Substitutions in a minibinder against heat shock protein 15

The target is heat shock protein 15 from Gammaproteobacteria.

Target sequence: MNQSHDQAPQKVRLDKWLWAARFFKTRQIASEAINGGKVHLNGQRTKPGKEIKAGSQLRIHKGALEWDITVRVLATKRRPASEARCFYDETAESIERREKITEVQRLERSMSPRTDHGKPNKKQRRMIHRFTGKSN

Starting binder sequence: MTFEERLQKIAEEGGAKAMAPDSPLVQAEVRRGVEEFKAEGKHPRVILIKLTVPYYIVYSQLPISDKELTDGMKKFAAYAKKVIAQ

Predicted starting complex, target first:
């Protein structure tokens, strides 16, 4: 009995959806974020039990990161990350903004432990595949 | 026609088999979509999303198992990333 993707509802609670889409680890954490104003629905503050539908617009803050998304799939179960990424569409501006923040954070950690020399030297030299953030 | 509409047509005409991530039809649409989005100057991460979201929407509606869907999305994303990187 694992044929569940044909059973998507017409509406789903925001807290459940945020958990299902993997923005928050638990529904309780999602609810707390909504109540704390970290999630806006269609441009406005909202409540964890507010129902959303395909086309609903969400702005989600997690730490320094922000997602500006449109709901595409009304998932009610927490799916593997590769699927969860597909539950919503995201604006180019949102992706770019989030990538800039991530890159700034990475550079700050990289420059902080290094001396004055650690410049990237065109460190992007292998920006294609060889992001060496793995560790060093 | 949009990338999503072309995928929908593949699904309507050939079903789950034609929509498998290793299907020549799907892979041709990925290559076409990547070419189109690169010509528009889209960032690689934007291109990946513009491919994977429509693919998931279409593929997930077909009569396939949860495992097949999960595995298929991984394979699709891997192929899309490969084409984008070229």
């Amino acid at each position: 009995m694992n044929q569940s993707h044909d059973q998507a509802p017409q509406k789903v609670r925001l807290d459940k959806w945020l958990w299902a889409a993997r923005f928050f680890k638990t529904r309780q954490i999602a609810s707390e974020a909504i109540n704390g104003g970290k999630v806006h629905l269609n441009g406005q503050r909202t409540k964890p039990g507010k129902e959303i539908k395909a086309g609903s617009q969400l702005r989600i803050h997690k730490g320094a990161l922000e997602w500006d998304i449109t709901v595409r799939v009304l998932a009610t179960k927490r799916r593997p990350a590769s699927e969860a990424r597909c539950f919503y569409d995201e604006t180019a501006e949102s992706i770019e903004r989030r990538e800039k923040i991530t890159e700034v954070q990475r550079l700050e950690r990289s420059m902080s432990p290094r001396t004055d020399h650690g410049k990237p030297n065109k460190k992007q030299r292998r920006m294609i595949h060889r992001f060496t953030g793995k560790s060093n | 026609m949009t990338f999503e509409e072309r995928l929908q047509k593949i699904a309507e005409e050939g079903g789950a088999k034609a929509m498998a991530p290793d299907s020549p039809l799907v892979q041709a649409e990925v290559r076409r979509g990547v070419e189109e989005f690169k010509a528009e100057g889209k960032h690689p991460r934007v291109i990946l999303i513009k491919l994977t979201v429509p693919y998931y929407i279409v593929y997930s509606q077909l009569p396939i198992s949860d495992k097949e869907l999960t595995d298929g999305m991984k394979k699709f994303a891997a192929y899309a990333k490969k084409v984008i990187a070229q």

All structures and binding effects here are computed rather than measured, so they may be mistaken.

Is R45E, in helix 3 of the starting binder, worth making?

Result: Probably not; binding is predicted to fall. R45 forms a salt bridge with the target's E99, whereas the variant cannot be placed reliably on the target. Glutamate likely turns an attraction into a repulsion. The starting binder remains the template, the best design so far, on which each variant is built.

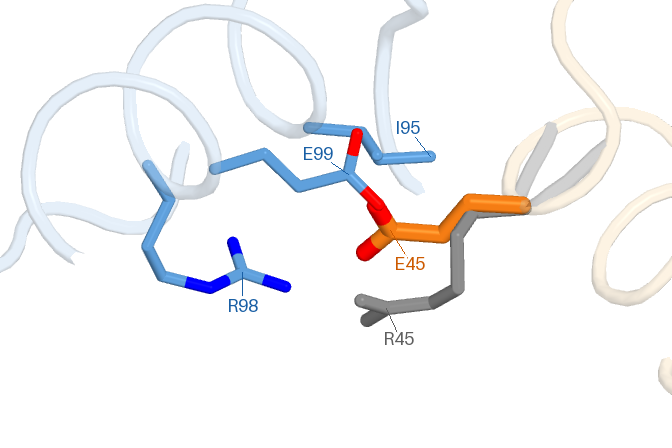
R45E is laid onto the template's pose, with the old side chain gray, the new one orange and target residues I95, R98 and E99 blue. Each close-up shows one of several predicted models, with close polar atoms joined by dashes; the text counts only contacts that most of the models share.

Does V53E, in helix 3, reduce the binder's affinity?

Result: Yes, predicted affinity drops sharply. V53 rests against the target's R72, and with glutamate no dependable binding mode emerges. Although an acid might seem a natural partner for arginine, this position probably needs nonpolar packing, which makes a charge costly.

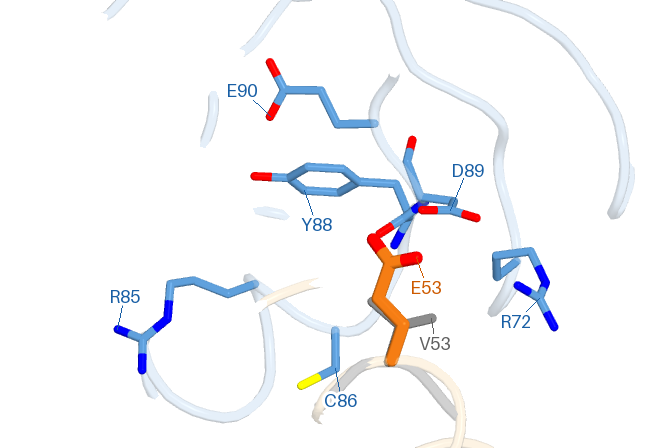
V53E is overlaid on the template's pose near target residues R72, C86, D89 and E90.

Does the L69F variant, altered in helix 4, hold the target more tightly?

Result: Seemingly not; its modelled grip loosens. L69 lies against the target's E83, and phenylalanine leaves the binder's placement uncertain. The larger, stiffer ring may not fit where leucine does.

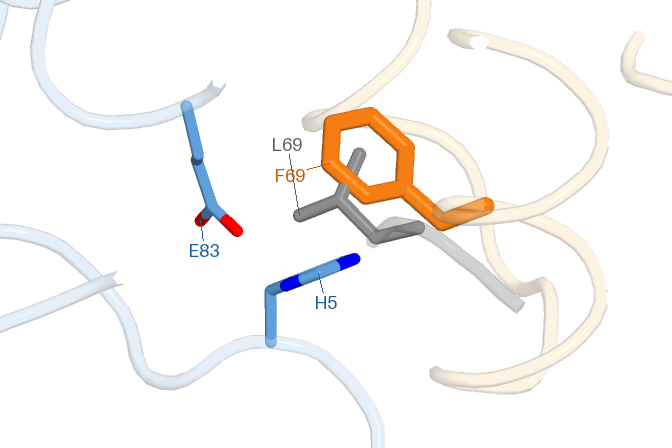
L69F is shown with target residues H5 and E83.

Would I57D, in helix 3, be a useful substitution?

Result: Probably not; a large loss of binding is predicted. I57 packs against the target's R72, while the variant finds no convincing fit. As at binder position 53, a nearby arginine apparently cannot compensate for trading a hydrophobic side chain for an acid.

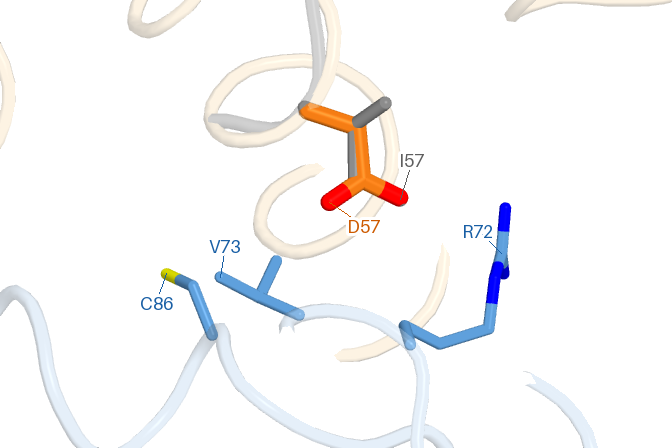
I57D is overlaid on the template's pose near target residues R72, V73 and C86.

Does R45Y lower the binder's affinity?

Result: Yes, affinity is expected to decrease. Tyrosine cannot reproduce the salt bridge to the target's E99, and the modelled complex becomes unreliable. This suggests that losing arginine is costly even when no negative charge replaces it.

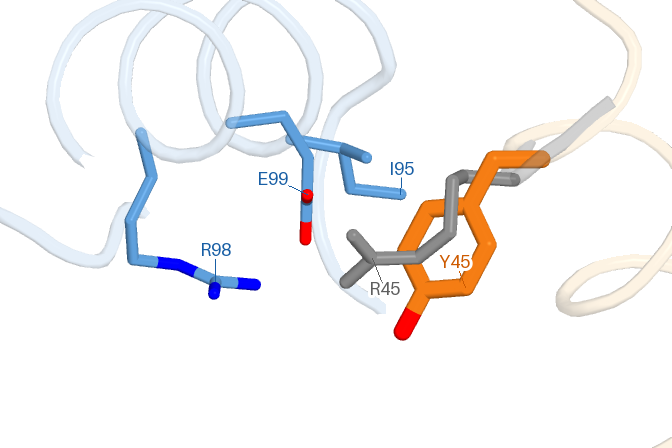
R45Y is shown with target residues I95, R98 and E99.

Does I49H, in helix 3, tighten the binder's hold?

Result: Seemingly yes; tighter binding is predicted, and this variant becomes the template. Isoleucine only grazes the target's D89, E90 and I95, and histidine brushes its R85 and Y88 just as lightly. The binder's T70 also loses a backbone hydrogen bond to the target's E83. These contacts do not explain the gain, though histidine may suit the largely polar surroundings.

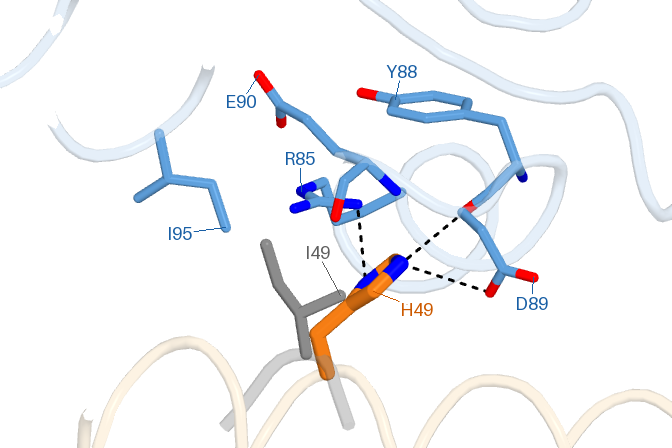
I49H is shown with target residues R85, Y88, D89, E90 and I95.

Is Y56K, in helix 3, worth adding to the new template?

Result: Probably not; binding is predicted to fall steeply. Y56 nestles among the target's V73, E83, C86 and F87, and the lysine variant has no trustworthy placement. A slender, charged chain is presumably a poor substitute for a broad ring on this mostly nonpolar patch.

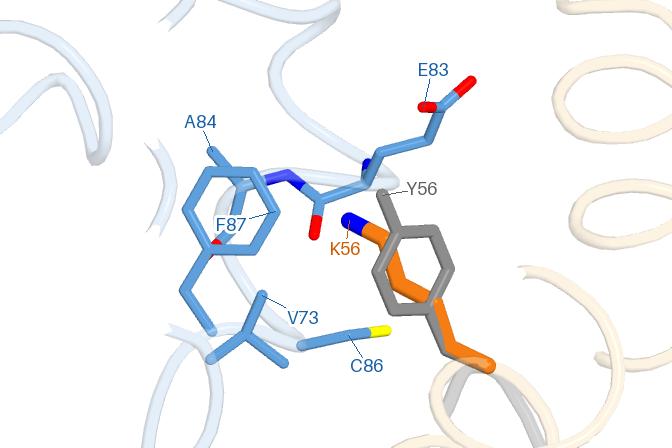
Y56K is overlaid on the template's pose near target residues V73, E83, C86 and F87.

Does V53A reduce affinity for the target?

Result: Yes, computed affinity decreases. In this template V53 touches both R72 and C86 of the target, but alanine reaches only C86. Being nonpolar seems insufficient here without valine's bulk.

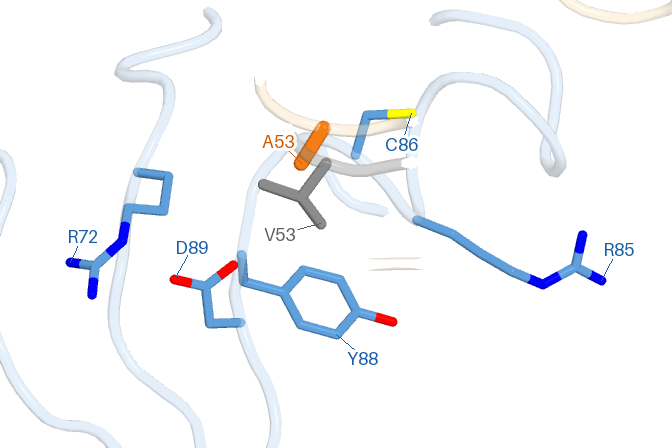
V53A is shown with target residues including R72 and C86.

Does the K42Y variant, altered in the loop before helix 3, hold on more tightly?

Result: Seemingly yes, and the predicted gain is large. Lysine has no lasting contact with the target, whereas tyrosine settles against its A92. The binder's V46 and H49 now also meet the target's I95, and H49 reaches its E90, so the ring may help seat this end of the helix. The template now carries K42Y and I49H.

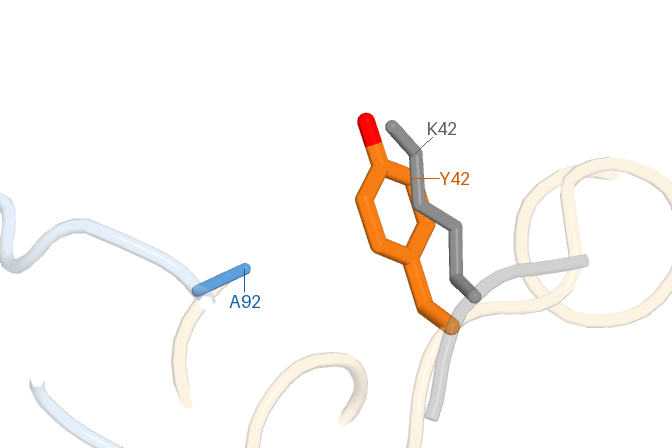
K42Y is shown with target residue A92.

Is R45K a worthwhile substitution?

Result: Probably not; much weaker binding is predicted. In this template arginine leans on the target's E99. Lysine keeps that contact, forms a salt bridge there and touches the target's I95, while the binder's V53 gains contact with the target's R72. The contacts do not account for the loss, but positive charge alone appears not to be enough.

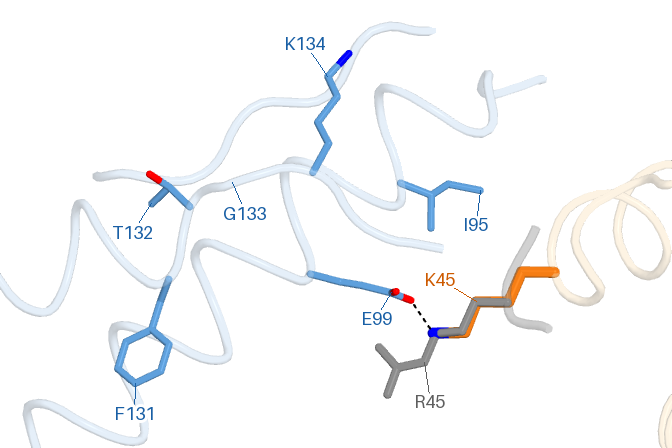
R45K is shown with target residues including I95 and E99.

Does L69W weaken the binder's affinity?

Result: Yes, predicted affinity falls greatly. Tryptophan touches the target's E83 as leucine does, but the binder shifts. Its Y56 gains a hydrogen bond to that glutamate, while its D66 loses both packing and a salt bridge with the target's R79, and its H49 leaves the target's E90. Together with L69F, this suggests there is little room for an aromatic ring.

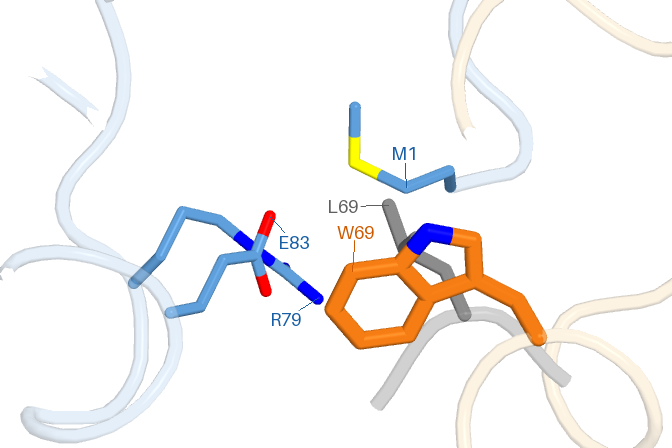
L69W is shown with target residues M1, R79 and E83.

Does T52E, in helix 3, give a firmer grip?

Result: Seemingly yes; the modelled grip tightens. Threonine only skims the target's C86, whereas glutamate forms a salt bridge with its R85. The new charge pair plausibly outweighs a lost contact between the binder's Y56 and the target's V73. T52E joins K42Y and I49H in the template.

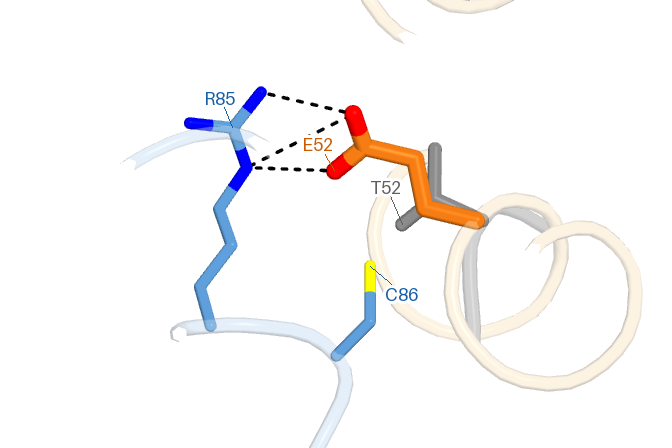
T52E is shown with target residues R85 and C86.

Is it worth restoring the starting residue with H49I?

Result: Probably not; a large drop in binding is expected. By now H49 hydrogen bonds to the backbone of the target's Y88 and E90 and lies against its Y88, D89, E90 and I95. Isoleucine retains only the I95 contact, and the binder shifts, although its Y56 regains the target's V73. The loss likely reflects hydrogen bonds that a hydrocarbon side chain cannot make.

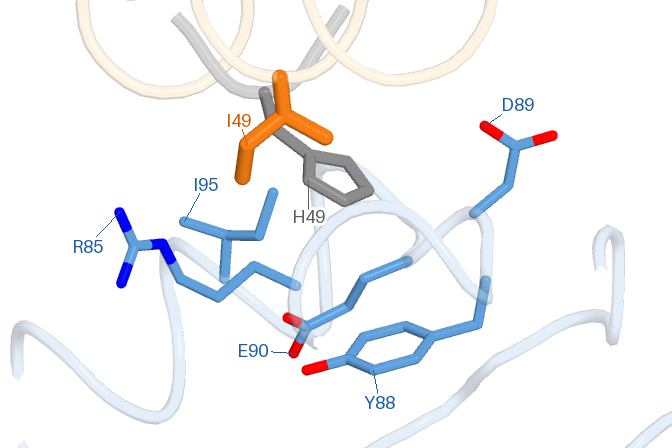
H49I is shown with target residues R85, Y88, D89, E90 and I95.

Does E52V reduce the binder's affinity?

Result: Yes, a decrease is predicted. Valine gives up the salt bridge to the target's R85 and rests against its C86 instead. Both valine and threonine trail glutamate, which suggests that the charge pair is worth more than local packing.

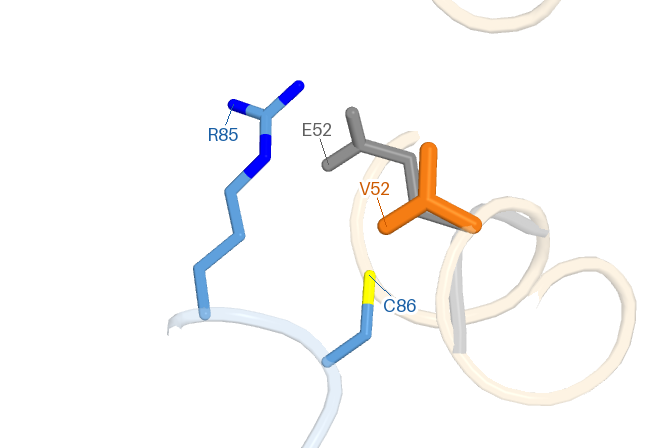
E52V is shown with target residues R85 and C86.

Does the T70R variant, altered in helix 4, hold the target more tightly?

Result: Seemingly not; its predicted grip stays similar, and the template keeps threonine. Arginine preserves the contact with the target's P80 but drops the hydrogen bonds to its E83. The binder's H49 and D66 also lose packing against the target's D89 and R79, respectively. The binder's Y56 may compensate by touching the target's V73 and hydrogen bonding to its E83.

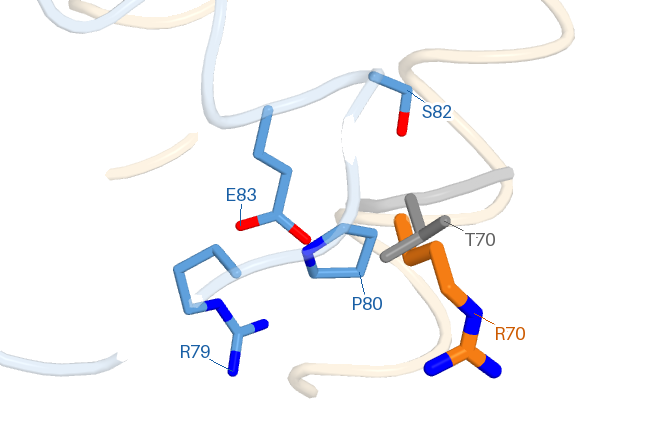
T70R is shown with target residues R79, P80, S82 and E83.

Would V46M, in helix 3, be worth making?

Result: Probably not; binding is predicted to weaken. Valine contacts the target's A92 and I95, but methionine only A92. The binder's Y42, H43 and H49 lose packing against the target's A92, E96 and Y88, respectively. Despite new hydrogen bonds from the binder's H49 and Y56, the longer side chain seems to unsettle its neighbors.

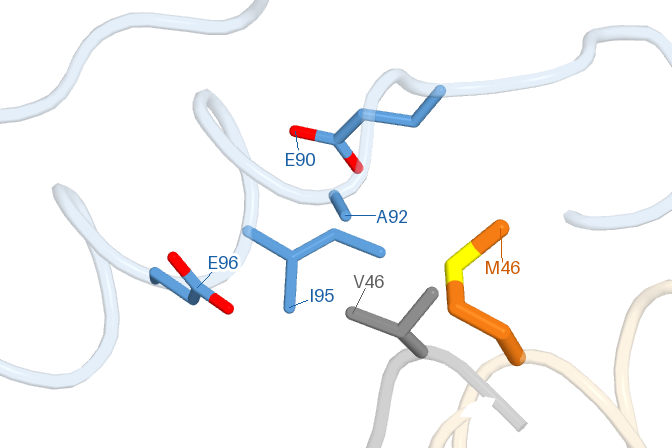
V46M is shown with target residues E90, A92, I95 and E96.

Does H43Y, in the loop before helix 3, lower affinity?

Result: No, computed affinity seems steady. Either ring lies against the target's E96, which may be all this position needs. A new hydrogen bond from the binder's Y56 to the target's E83 brings no clear benefit, and the template keeps histidine.

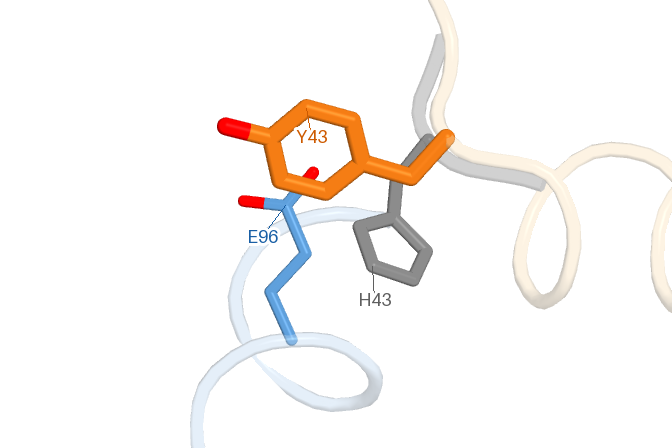
H43Y is shown with target residue E96.

Does E12K, in helix 1, strengthen the binder's hold?

Result: Seemingly not; the modelled hold is much the same. Neither side chain makes a persistent contact with the target, which probably explains why reversing the charge matters so little. The template is unchanged.

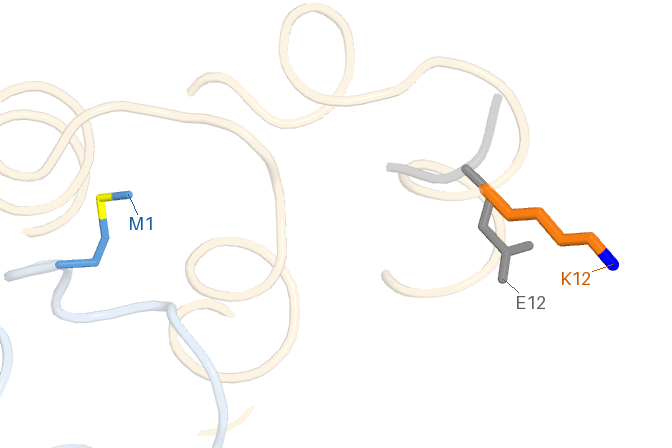
E12K is shown with target residue M1.

Is Q61K, in helix 3, worth adopting?

Result: Not for binding; no real change is expected, and the template keeps glutamine. Q61 grazes the target's H5, while lysine meets its D6 and the binder's Y56 regains the target's V73. The target's N-terminal stretch may be too flexible for a contact there to add much.

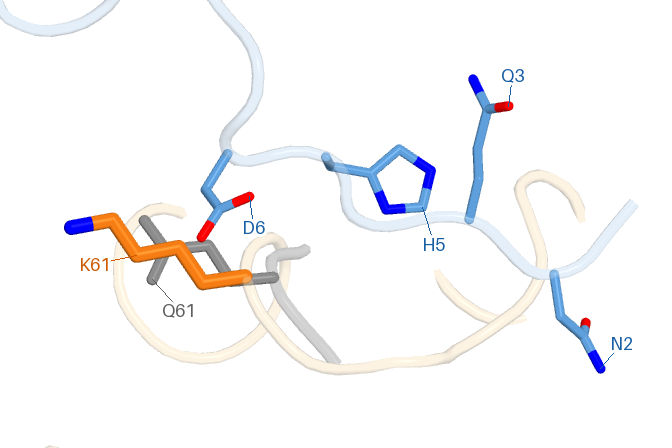
Q61K is shown with target residues N2, Q3, H5 and D6.

The best design overall combines K42Y, I49H and T52E, and is predicted to bind far better than the starting binder.

Final binder sequence: MTFEERLQKIAEEGGAKAMAPDSPLVQAEVRRGVEEFKAEGYHPRVILHKLEVPYYIVYSQLPISDKELTDGMKKFAAYAKKVIAQ

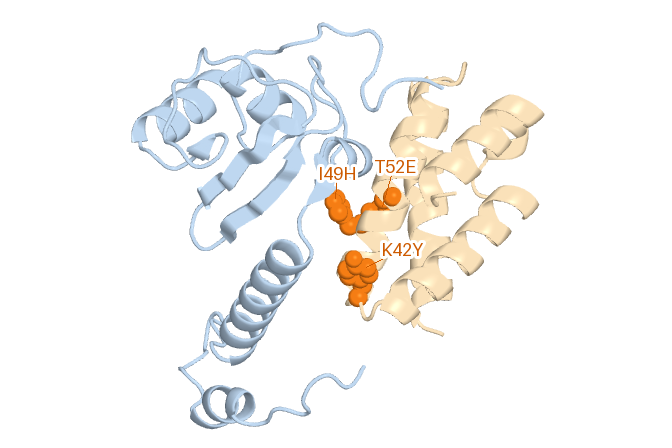
The final complex has the target in pale blue and the binder in pale orange, with side chains that differ from the start as orange spheres.

The predictions favor an interface carried by the binder's helix 3. Its hydrophobic V53 and I57 and aromatic Y56 together cover the target's R72, V73, E83, C86 and F87. Histidine at binder position 49 hydrogen bonds to the target's backbone at Y88 and E90. A compact valine at 46 meets the target's A92 and I95, supported from the loop by tyrosine at 42, while 43 accepts histidine or tyrosine. In helix 4, leucine is preferred at 69.

Around this core, the predictions favor arginine at binder position 45 facing the target's E99, and glutamate at 52 facing its R85. The binder's E4 and D66 also pair with the target's R72 and R79, though no variant tests them directly. The binder changes to avoid are acids at 53 or 57, alanine at 53, lysine at 56, aromatic rings at 69, methionine at 46, isoleucine at 49, valine at 52, and replacing R45, even with lysine.